# Designing a minibinder for a plant ACT-like domain

The target is a plant bHLH transcription factor ACT-like domain-containing protein from Brassicales.

Target sequence: MVASGQKKRAHQEKPHFLNPRHSKLSNHEQSMVHREALLYTSMLKLKIEALQRKTEVFKIIKREPLHQFQDVKVEKIGEKFQVKIKSLKGEDKLINILEAFEEMGLSVAQARASCQDTFVMEAIVVPRSKDKLWSVDDMTDTLVKALYPL

Starting binder sequence: SIERLFEMLIRTAENAPGPPGEPELNRPPDSAREFPLILLVSRGDAAIWVNLGFDSLREMRRAAELAKRRFREAGLEVIDLSPEALAAAAN

Predicted starting complex, target first:
Amino acid sequence: MVASGQKKRAHQEKPHFLNPRHSKLSNHEQSMVHREALLYTSMLKLKIEALQRKTEVFKIIKREPLHQFQDVKVEKIGEKFQVKIKSLKGEDKLINILEAFEEMGLSVAQARASCQDTFVMEAIVVPRSKDKLWSVDDMTDTLVKALYPL
Amino acid sequence: SIERLFEMLIRTAENAPGPPGEPELNRPPDSAREFPLILLVSRGDAAIWVNLGFDSLREMRRAAELAKRRFREAGLEVIDLSPEALAAAAN
């Protein structure tokens, strides 16, 4: 039997957030015993909201354009750019990304997009004009803003 | 709205670059959910795969008919690879 190997379960210690200081709330525990699904859904919504607020505060504190780690990845491959996007579901996200490509003067050579329970997209784009030099960082910033318009 | 999405897809395909490169992404998206509409929209060498999820079969069918009409009126090739369309073609 070959070793199955996997693993990086790394150091994701879920541990003890509930123990030292944010330990269980006894009243909270009792009220939630019978509504496991509602609790889970509520916790996910709160985590999403907290992450969104952290992103907003981070932009203010750093005073730099914020790069959304893991939401948008752009790589230059020769004269082309490969764009990968994974984000939460949103109704206009595909439209906004396509509009951003158009505004940046990028033509789409190939793309795959899935707009179901998440928004997932991969595209190969090519600048229409050699006069404009796009950095990966500028393109990433523009695409992140297209994903999360204010 | 789905109509605005289809208009953007039309403009994107019309602005496609010249001769083909490697066909790295010329394959359908990996997963479909309950009522997926899976379309390949192309013009020349450009290819865009779109997988849209709907809450009902009726909504998916309406979107499929609208997409086929609008894309073909714009001179684009469209292929419907949704499970429902494939099942219908097998009859």

All structures and changes in binding described here are computed predictions, unconfirmed by measurement.

## The paired strand and its neighbouring loop

Would a binder with the replacements W49E and N51D outcompete the starting design for the target?

Result: Yes, it is predicted to. Both positions lie in the binder's third strand and keep their backbone hydrogen bonds to the target's strand. W49 only rests against target R112, whereas E49 also forms a salt bridge with it. D51 keeps the asparagine's contacts with target S114 and Q116. Charge pairing plausibly helps, though this trial cannot separate the two replacements. Both carry forward into the parent, the best design so far, on which each new trial builds.

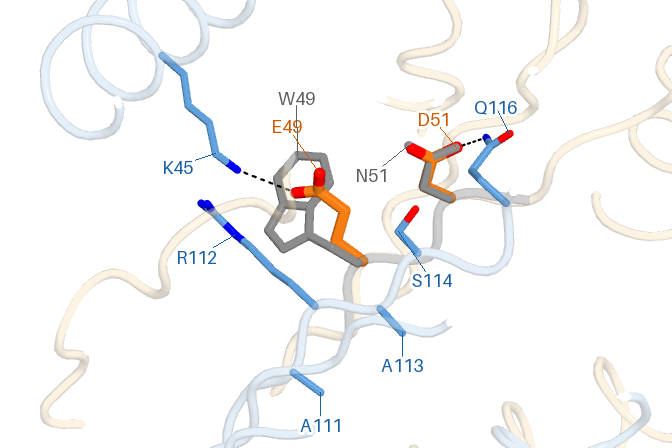
W49E and N51D near target R112, S114 and Q116, with old side chains gray, new ones orange and target residues blue. These views use one predicted model apiece and draw its polar contacts as dashes; the discussion ignores those that don't recur across predictions.

Is the P28I variant predicted to bind more strongly than the parent?

Result: No, it appears comparable, so the parent stays. In the binder's loop, P28 touches target S114 and V120, while I28 touches target R112, V120 and M121. Binder P29 and A32 lose contacts, which may offset whatever the isoleucine adds.

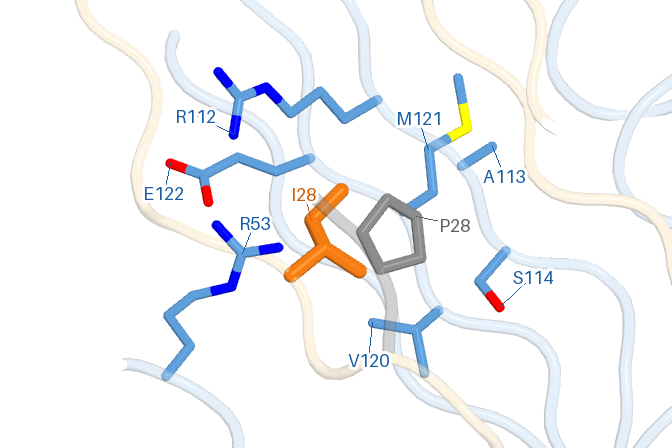
P28I with target R112, S114, V120 and M121.

Claim: P28R with P29I makes a better binder than the parent. Agree or disagree?

Result: Disagree; predicted binding is about equal, and neither is kept. The binder shifts, and its position 28 trades target S114 and V120 for target R53. Binder I29 only grazes target V120, against which the proline rested. This loop seems able to exchange contacts at little cost or gain.

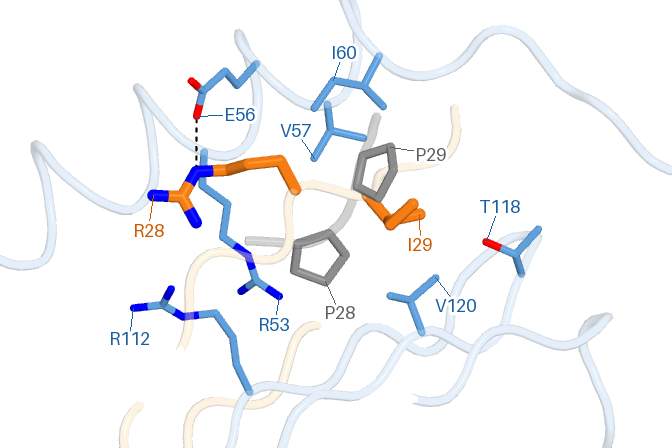
P28R and P29I with target R53, R112 and V120.

Does V50M make the binder stick better to the target?

Result: No, it makes predicted binding worse. V50, in the binder's third strand, lightly brushes target L94 and A113, and methionine brushes only A113. Binder A32 also loses contact with target D117. These small changes do not clearly explain the decline.

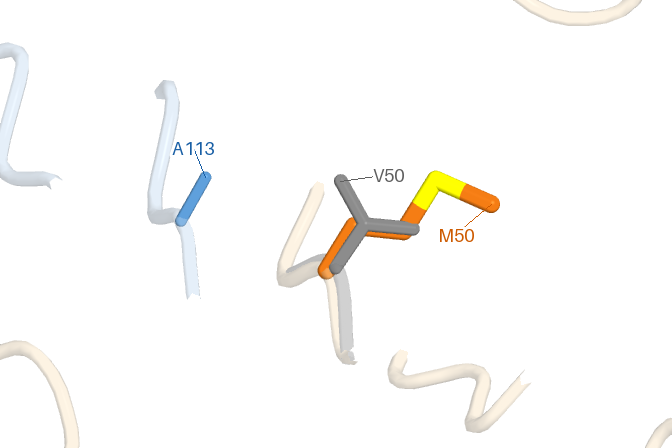
V50M beside target A113.

Does V50L favour or disfavour binding?

Result: It disfavours binding in the model. Leucine keeps valine's faint contacts with target L94 and A113, but the binder shifts and its D51 no longer lies against target Q116. Since methionine also loses, the compact, beta-branched valine may suit this strand better than longer side chains do. V50 stays.

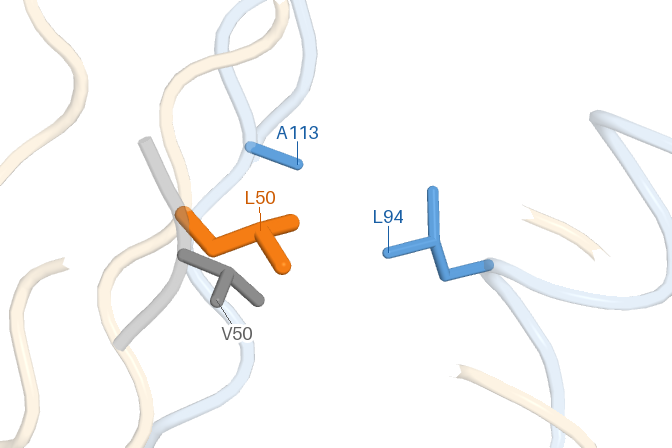
V50L with target L94 and A113.

## The helices and loops around the strand

Would a variant carrying M8W, L25E and D51I outcompete the parent?

Result: No, it is predicted to lose by a wide margin, and it sits differently on the target. M8, in the binder's first helix, lies against target I95, L98 and E99. L25, in its first strand, covers a patch including target A111, E122 and I124. Neither W8 nor E25 holds a lasting contact. Binder I51 keeps the backbone pairing but loses the hydrogen bond to target Q116. Added bulk, an acid near target E122 and the lost aspartate could each contribute.

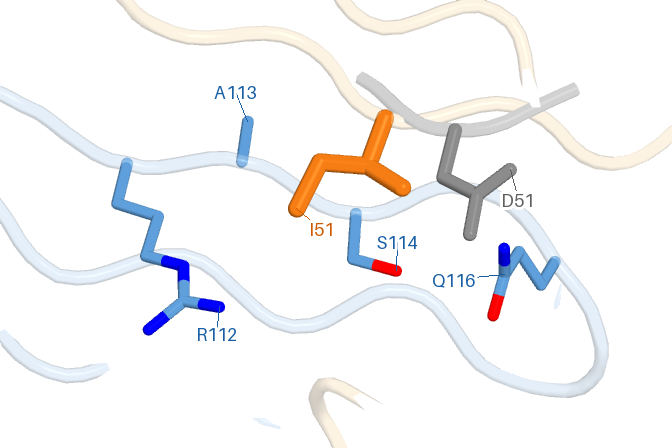
D51I with target A113, S114 and Q116.

Is the variant with P28D and L86N predicted to bind more strongly?

Result: No, it appears to bind more weakly. Binder D28 gives up proline's contacts with target S114 and V120 and only skims target R112, forming no salt bridge. Position 86, in the binder's third helix, has no stable contact with the target before or after. Either lost loop packing or a disturbed binder fold could be responsible.

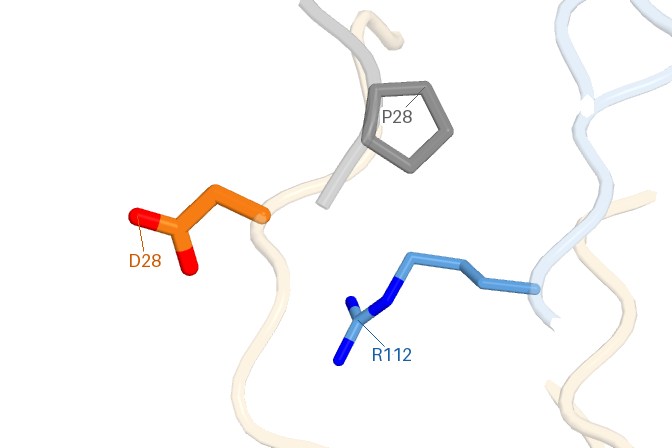
P28D beside target R112.

Claim: L5M with D45S improves on the parent. Agree or disagree?

Result: Disagree; the two designs are modelled as about equal, and the parent stays. In the binder's first helix, methionine covers target L94 and I95 as leucine does, suggesting that either hydrophobic side chain serves. Binder loop position 45 remains in marginal contact with target A109, although the binder moves and its loop contacts rearrange.

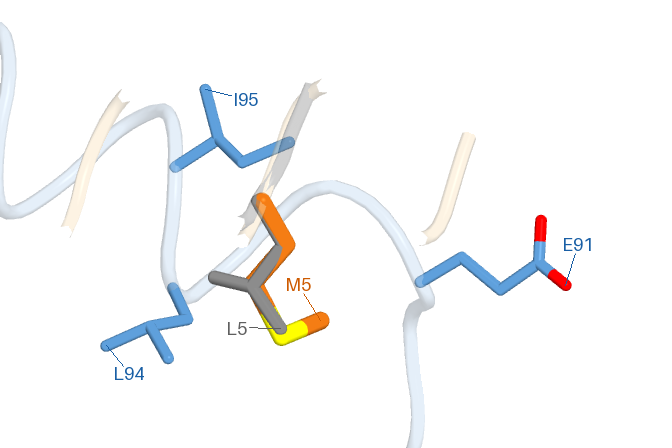
L5M with target E91, L94 and I95.

Would you expect I48K to make the binder stick better?

Result: No, it makes predicted binding far worse. I48, in the binder's third strand, rests on target A111, and with lysine there the binder cannot be placed reliably on the target. A likely reason is the cost of burying a charge in a hydrophobic spot.

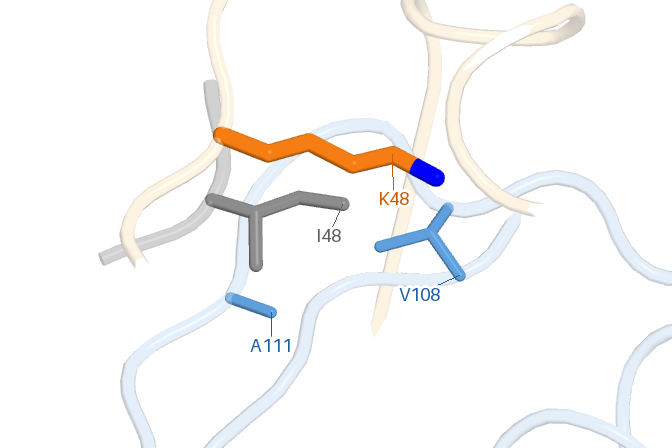
I48K laid onto the parent's pose, with target V108 and A111.

Does P17E favour or disfavour binding to the target?

Result: It is predicted to favour binding, and E17 joins the parent. Proline in this binder loop lies against target S107, V108 and A109, which glutamate hardly reaches, so the contacts do not explain the gain. A freer backbone or attraction to nearby target R128 is possible, but neither is established.

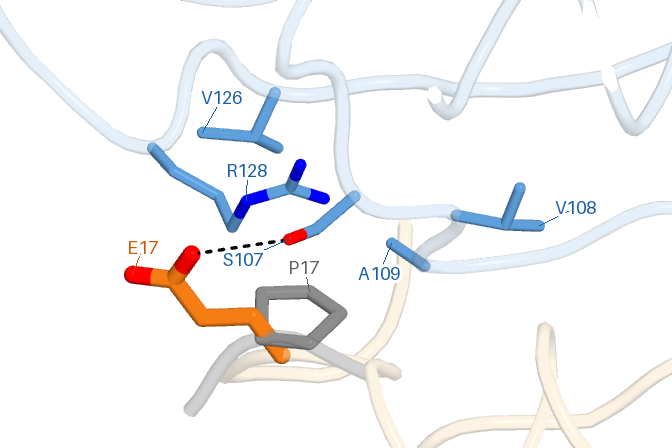
P17E with target S107, V108, A109 and R128.

## The start of the strand pairing and its flanks

Would the A47S variant outcompete this parent?

Result: Plausibly not; they look evenly matched in the prediction, and A47 stays. Both residues pair the binder's third strand with target A109 and A111. Those hydrogen bonds run between backbones, which may be why an added hydroxyl matters little.

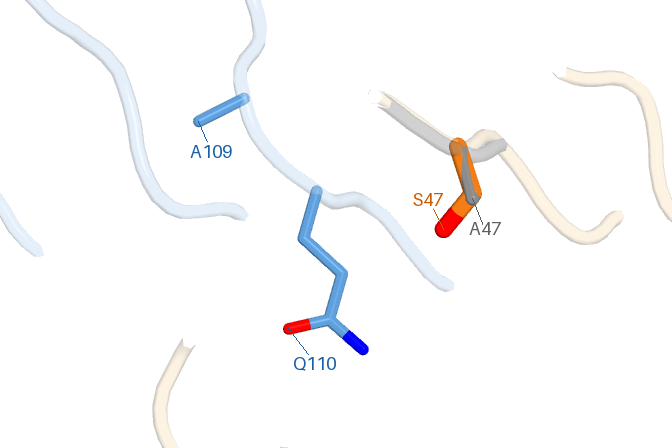
A47S with target A109 and Q110.

Are A16M, E24K and R33H together predicted to strengthen binding?

Result: Yes, the variant appears to bind more strongly, and all three carry forward. In the binder's loops, M16 settles against target V108, which alanine scarcely reached. H33 hydrogen bonds to target Q116, giving up arginine's salt bridge with target D117 but also its like-charge approach to target K89. Position 24, in the binder's first strand, has no lasting target contact either way.

The binder also shifts, bringing its I48 against target L98 and its V50 against target L94, while its first helix loses some contacts. Better hydrophobic packing and less repulsion may both help, but no single replacement can take the credit.

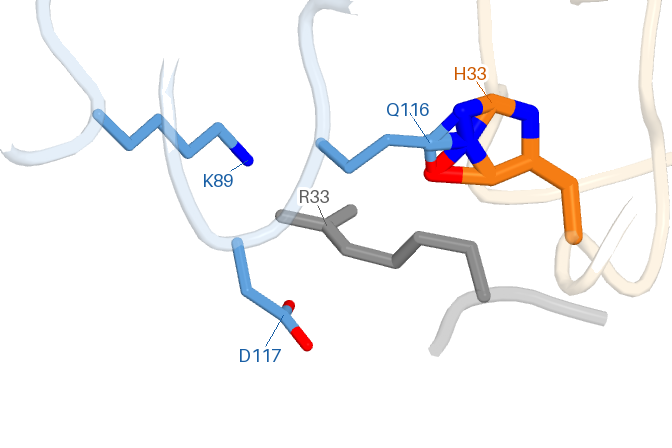
R33H with target K89, Q116 and D117.

Claim: T12V with I48W gives a better binder than the new parent. Agree or disagree?

Result: Disagree; it is predicted to bind far worse. In the parent, helix residue T12 touches target V108, and I48 touches target L98 and A111. The variant yields no trustworthy bound arrangement. Taken with I48K, this suggests that position 48 tolerates neither charge nor great bulk, although T12V may share the blame.

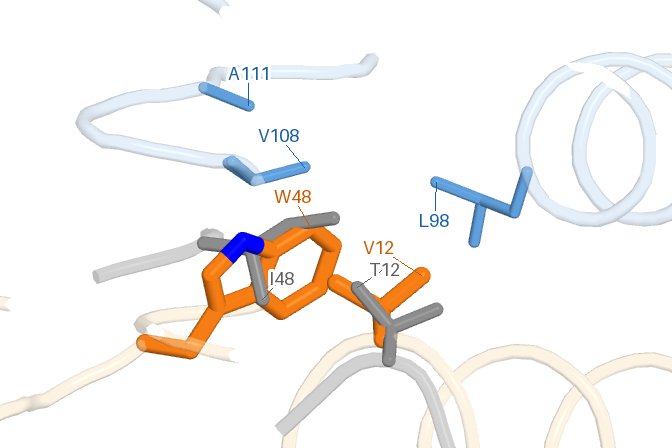
T12V and I48W laid onto the parent's pose, with target L98, V108 and A111.

On this parent, does A47S make the binder stick better?

Result: No, predicted binding stays roughly where it was, and A47 remains. Serine keeps the backbone pairing with target A109 and A111 and now adds a hydrogen bond to target Q110. That bond may merely replace one with water.

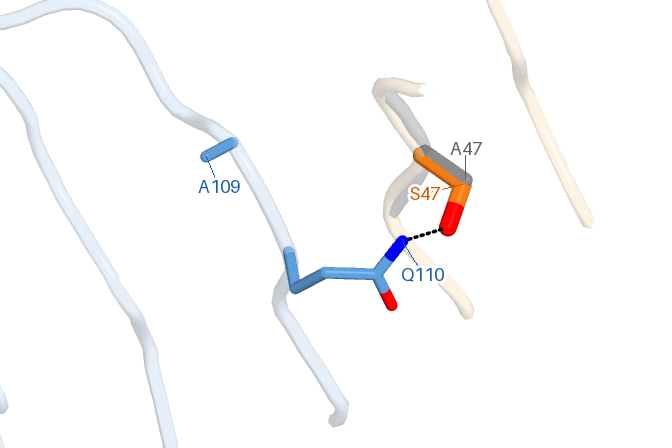
A47S beside target A109 and Q110.

## The ends of the paired strand

Do A46T and D51S together favour or disfavour binding?

Result: They are computed to disfavour it. In the binder's third strand, T46 touches target A109 as alanine does. S51 keeps the backbone pairing and gains a hydrogen bond to target Q116, which D51 lacks in this parent. However, the binder shifts, its H33 loses its own bond to Q116, and its I48 leaves target L98. Either replacement could drive these losses.

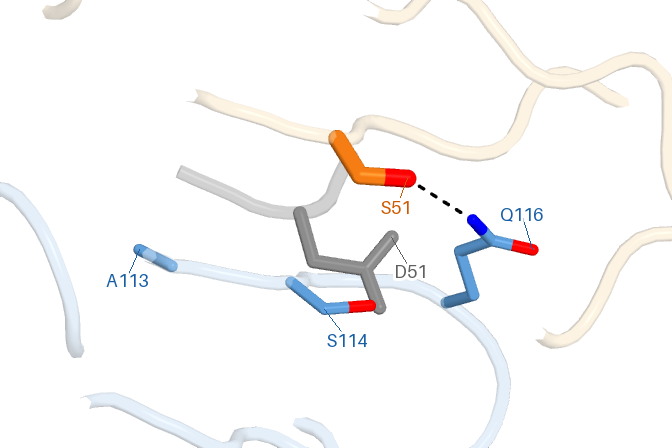
D51S with target A113, S114 and Q116.

Would D51N, which restores the starting residue, outcompete the parent?

Result: No, it is expected to lose. Asparagine keeps the pairing with target A113 and C115 and adds a hydrogen bond to target Q116. Yet the binder moves, and despite gains elsewhere, its I48 and V50 part from target L98 and L94. This single replacement isolates a preference for aspartate in this parent. Its charge may suit the region around target R112 or help hold the binder in position.

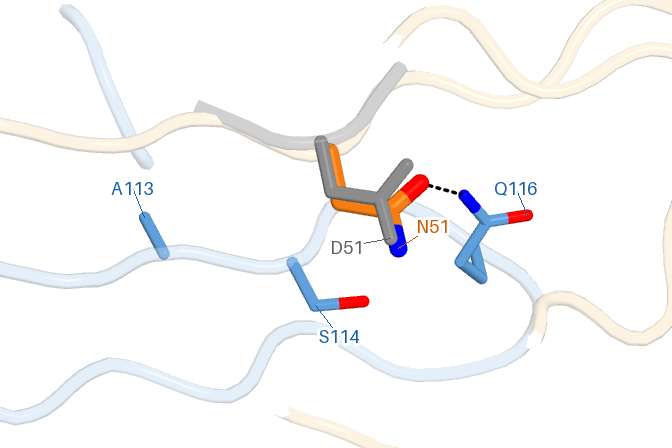
D51N with target A113, S114 and Q116.

Is a variant with R11Q, D51R and L52A predicted to bind more strongly?

Result: No, it appears to bind much more weakly. In the binder's first helix, Q11 loses arginine's salt bridge with target E102. R51 keeps the strand pairing but reverses the charge, and neighbouring position 52 only brushes target Q116 before and after. Binder I48 again leaves target L98. The two charge changes are plausible causes, though their shares are unknown.

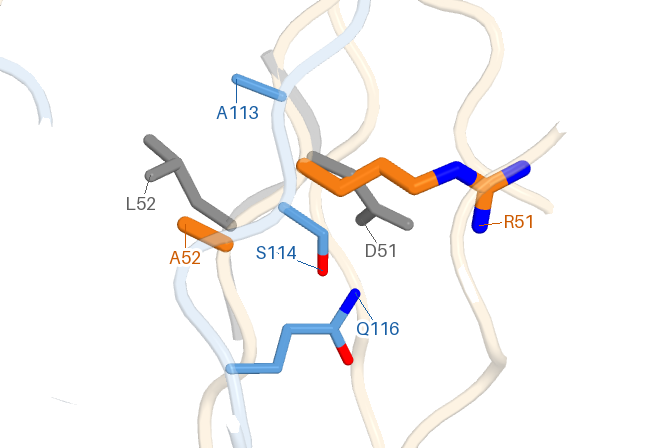
D51R and L52A with target A113, S114 and Q116.

## The interface as a whole

The best design carries A16M, P17E, E24K, R33H, W49E and N51D, and is predicted to bind far better than the start, with a confidently modelled interface.

Final binder sequence: SIERLFEMLIRTAENMEGPPGEPKLNRPPDSAHEFPLILLVSRGDAAIEVDLGFDSLREMRRAAELAKRRFREAGLEVIDLSPEALAAAAN

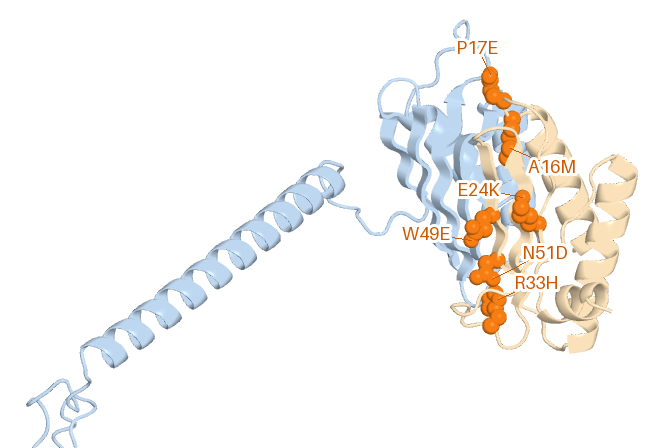
The final complex, with the target pale blue, the binder pale orange and side chains that differ from the start as orange spheres.

What does this target want from a binder?

The predictions favour a strand whose positions 47, 49 and 51 pair with the backbone of target A109, A111, A113 and C115. Along it, they favour alanine or serine at 47, isoleucine at 48, valine at 50 and aspartate at 51. Glutamate at 49 plausibly suits target R112, though it is never tested alone and its salt bridge is not among the final design's main contacts.

Beside the strand, hydrophobic binder residues L5 and M8 cover target L94, I95 and L98, flanked by salt bridges from binder R4 and R11 to target D92 and E102. Binder T12 and M16 cover target V108, and binder H33 meets target Q116. Glutamate is favoured over proline at binder position 17, for unclear reasons.

The predictions argue against lysine, and probably a bulky ring, at binder position 48, longer side chains at 50 and giving up aspartate at 51. Combinations that remove binder M8 and L25, or R11, also fare badly, though both alter D51 too. An extra hydrogen bond brings no predicted gain by itself, and appears a poor trade when hydrophobic packing against target L94 and L98 is lost.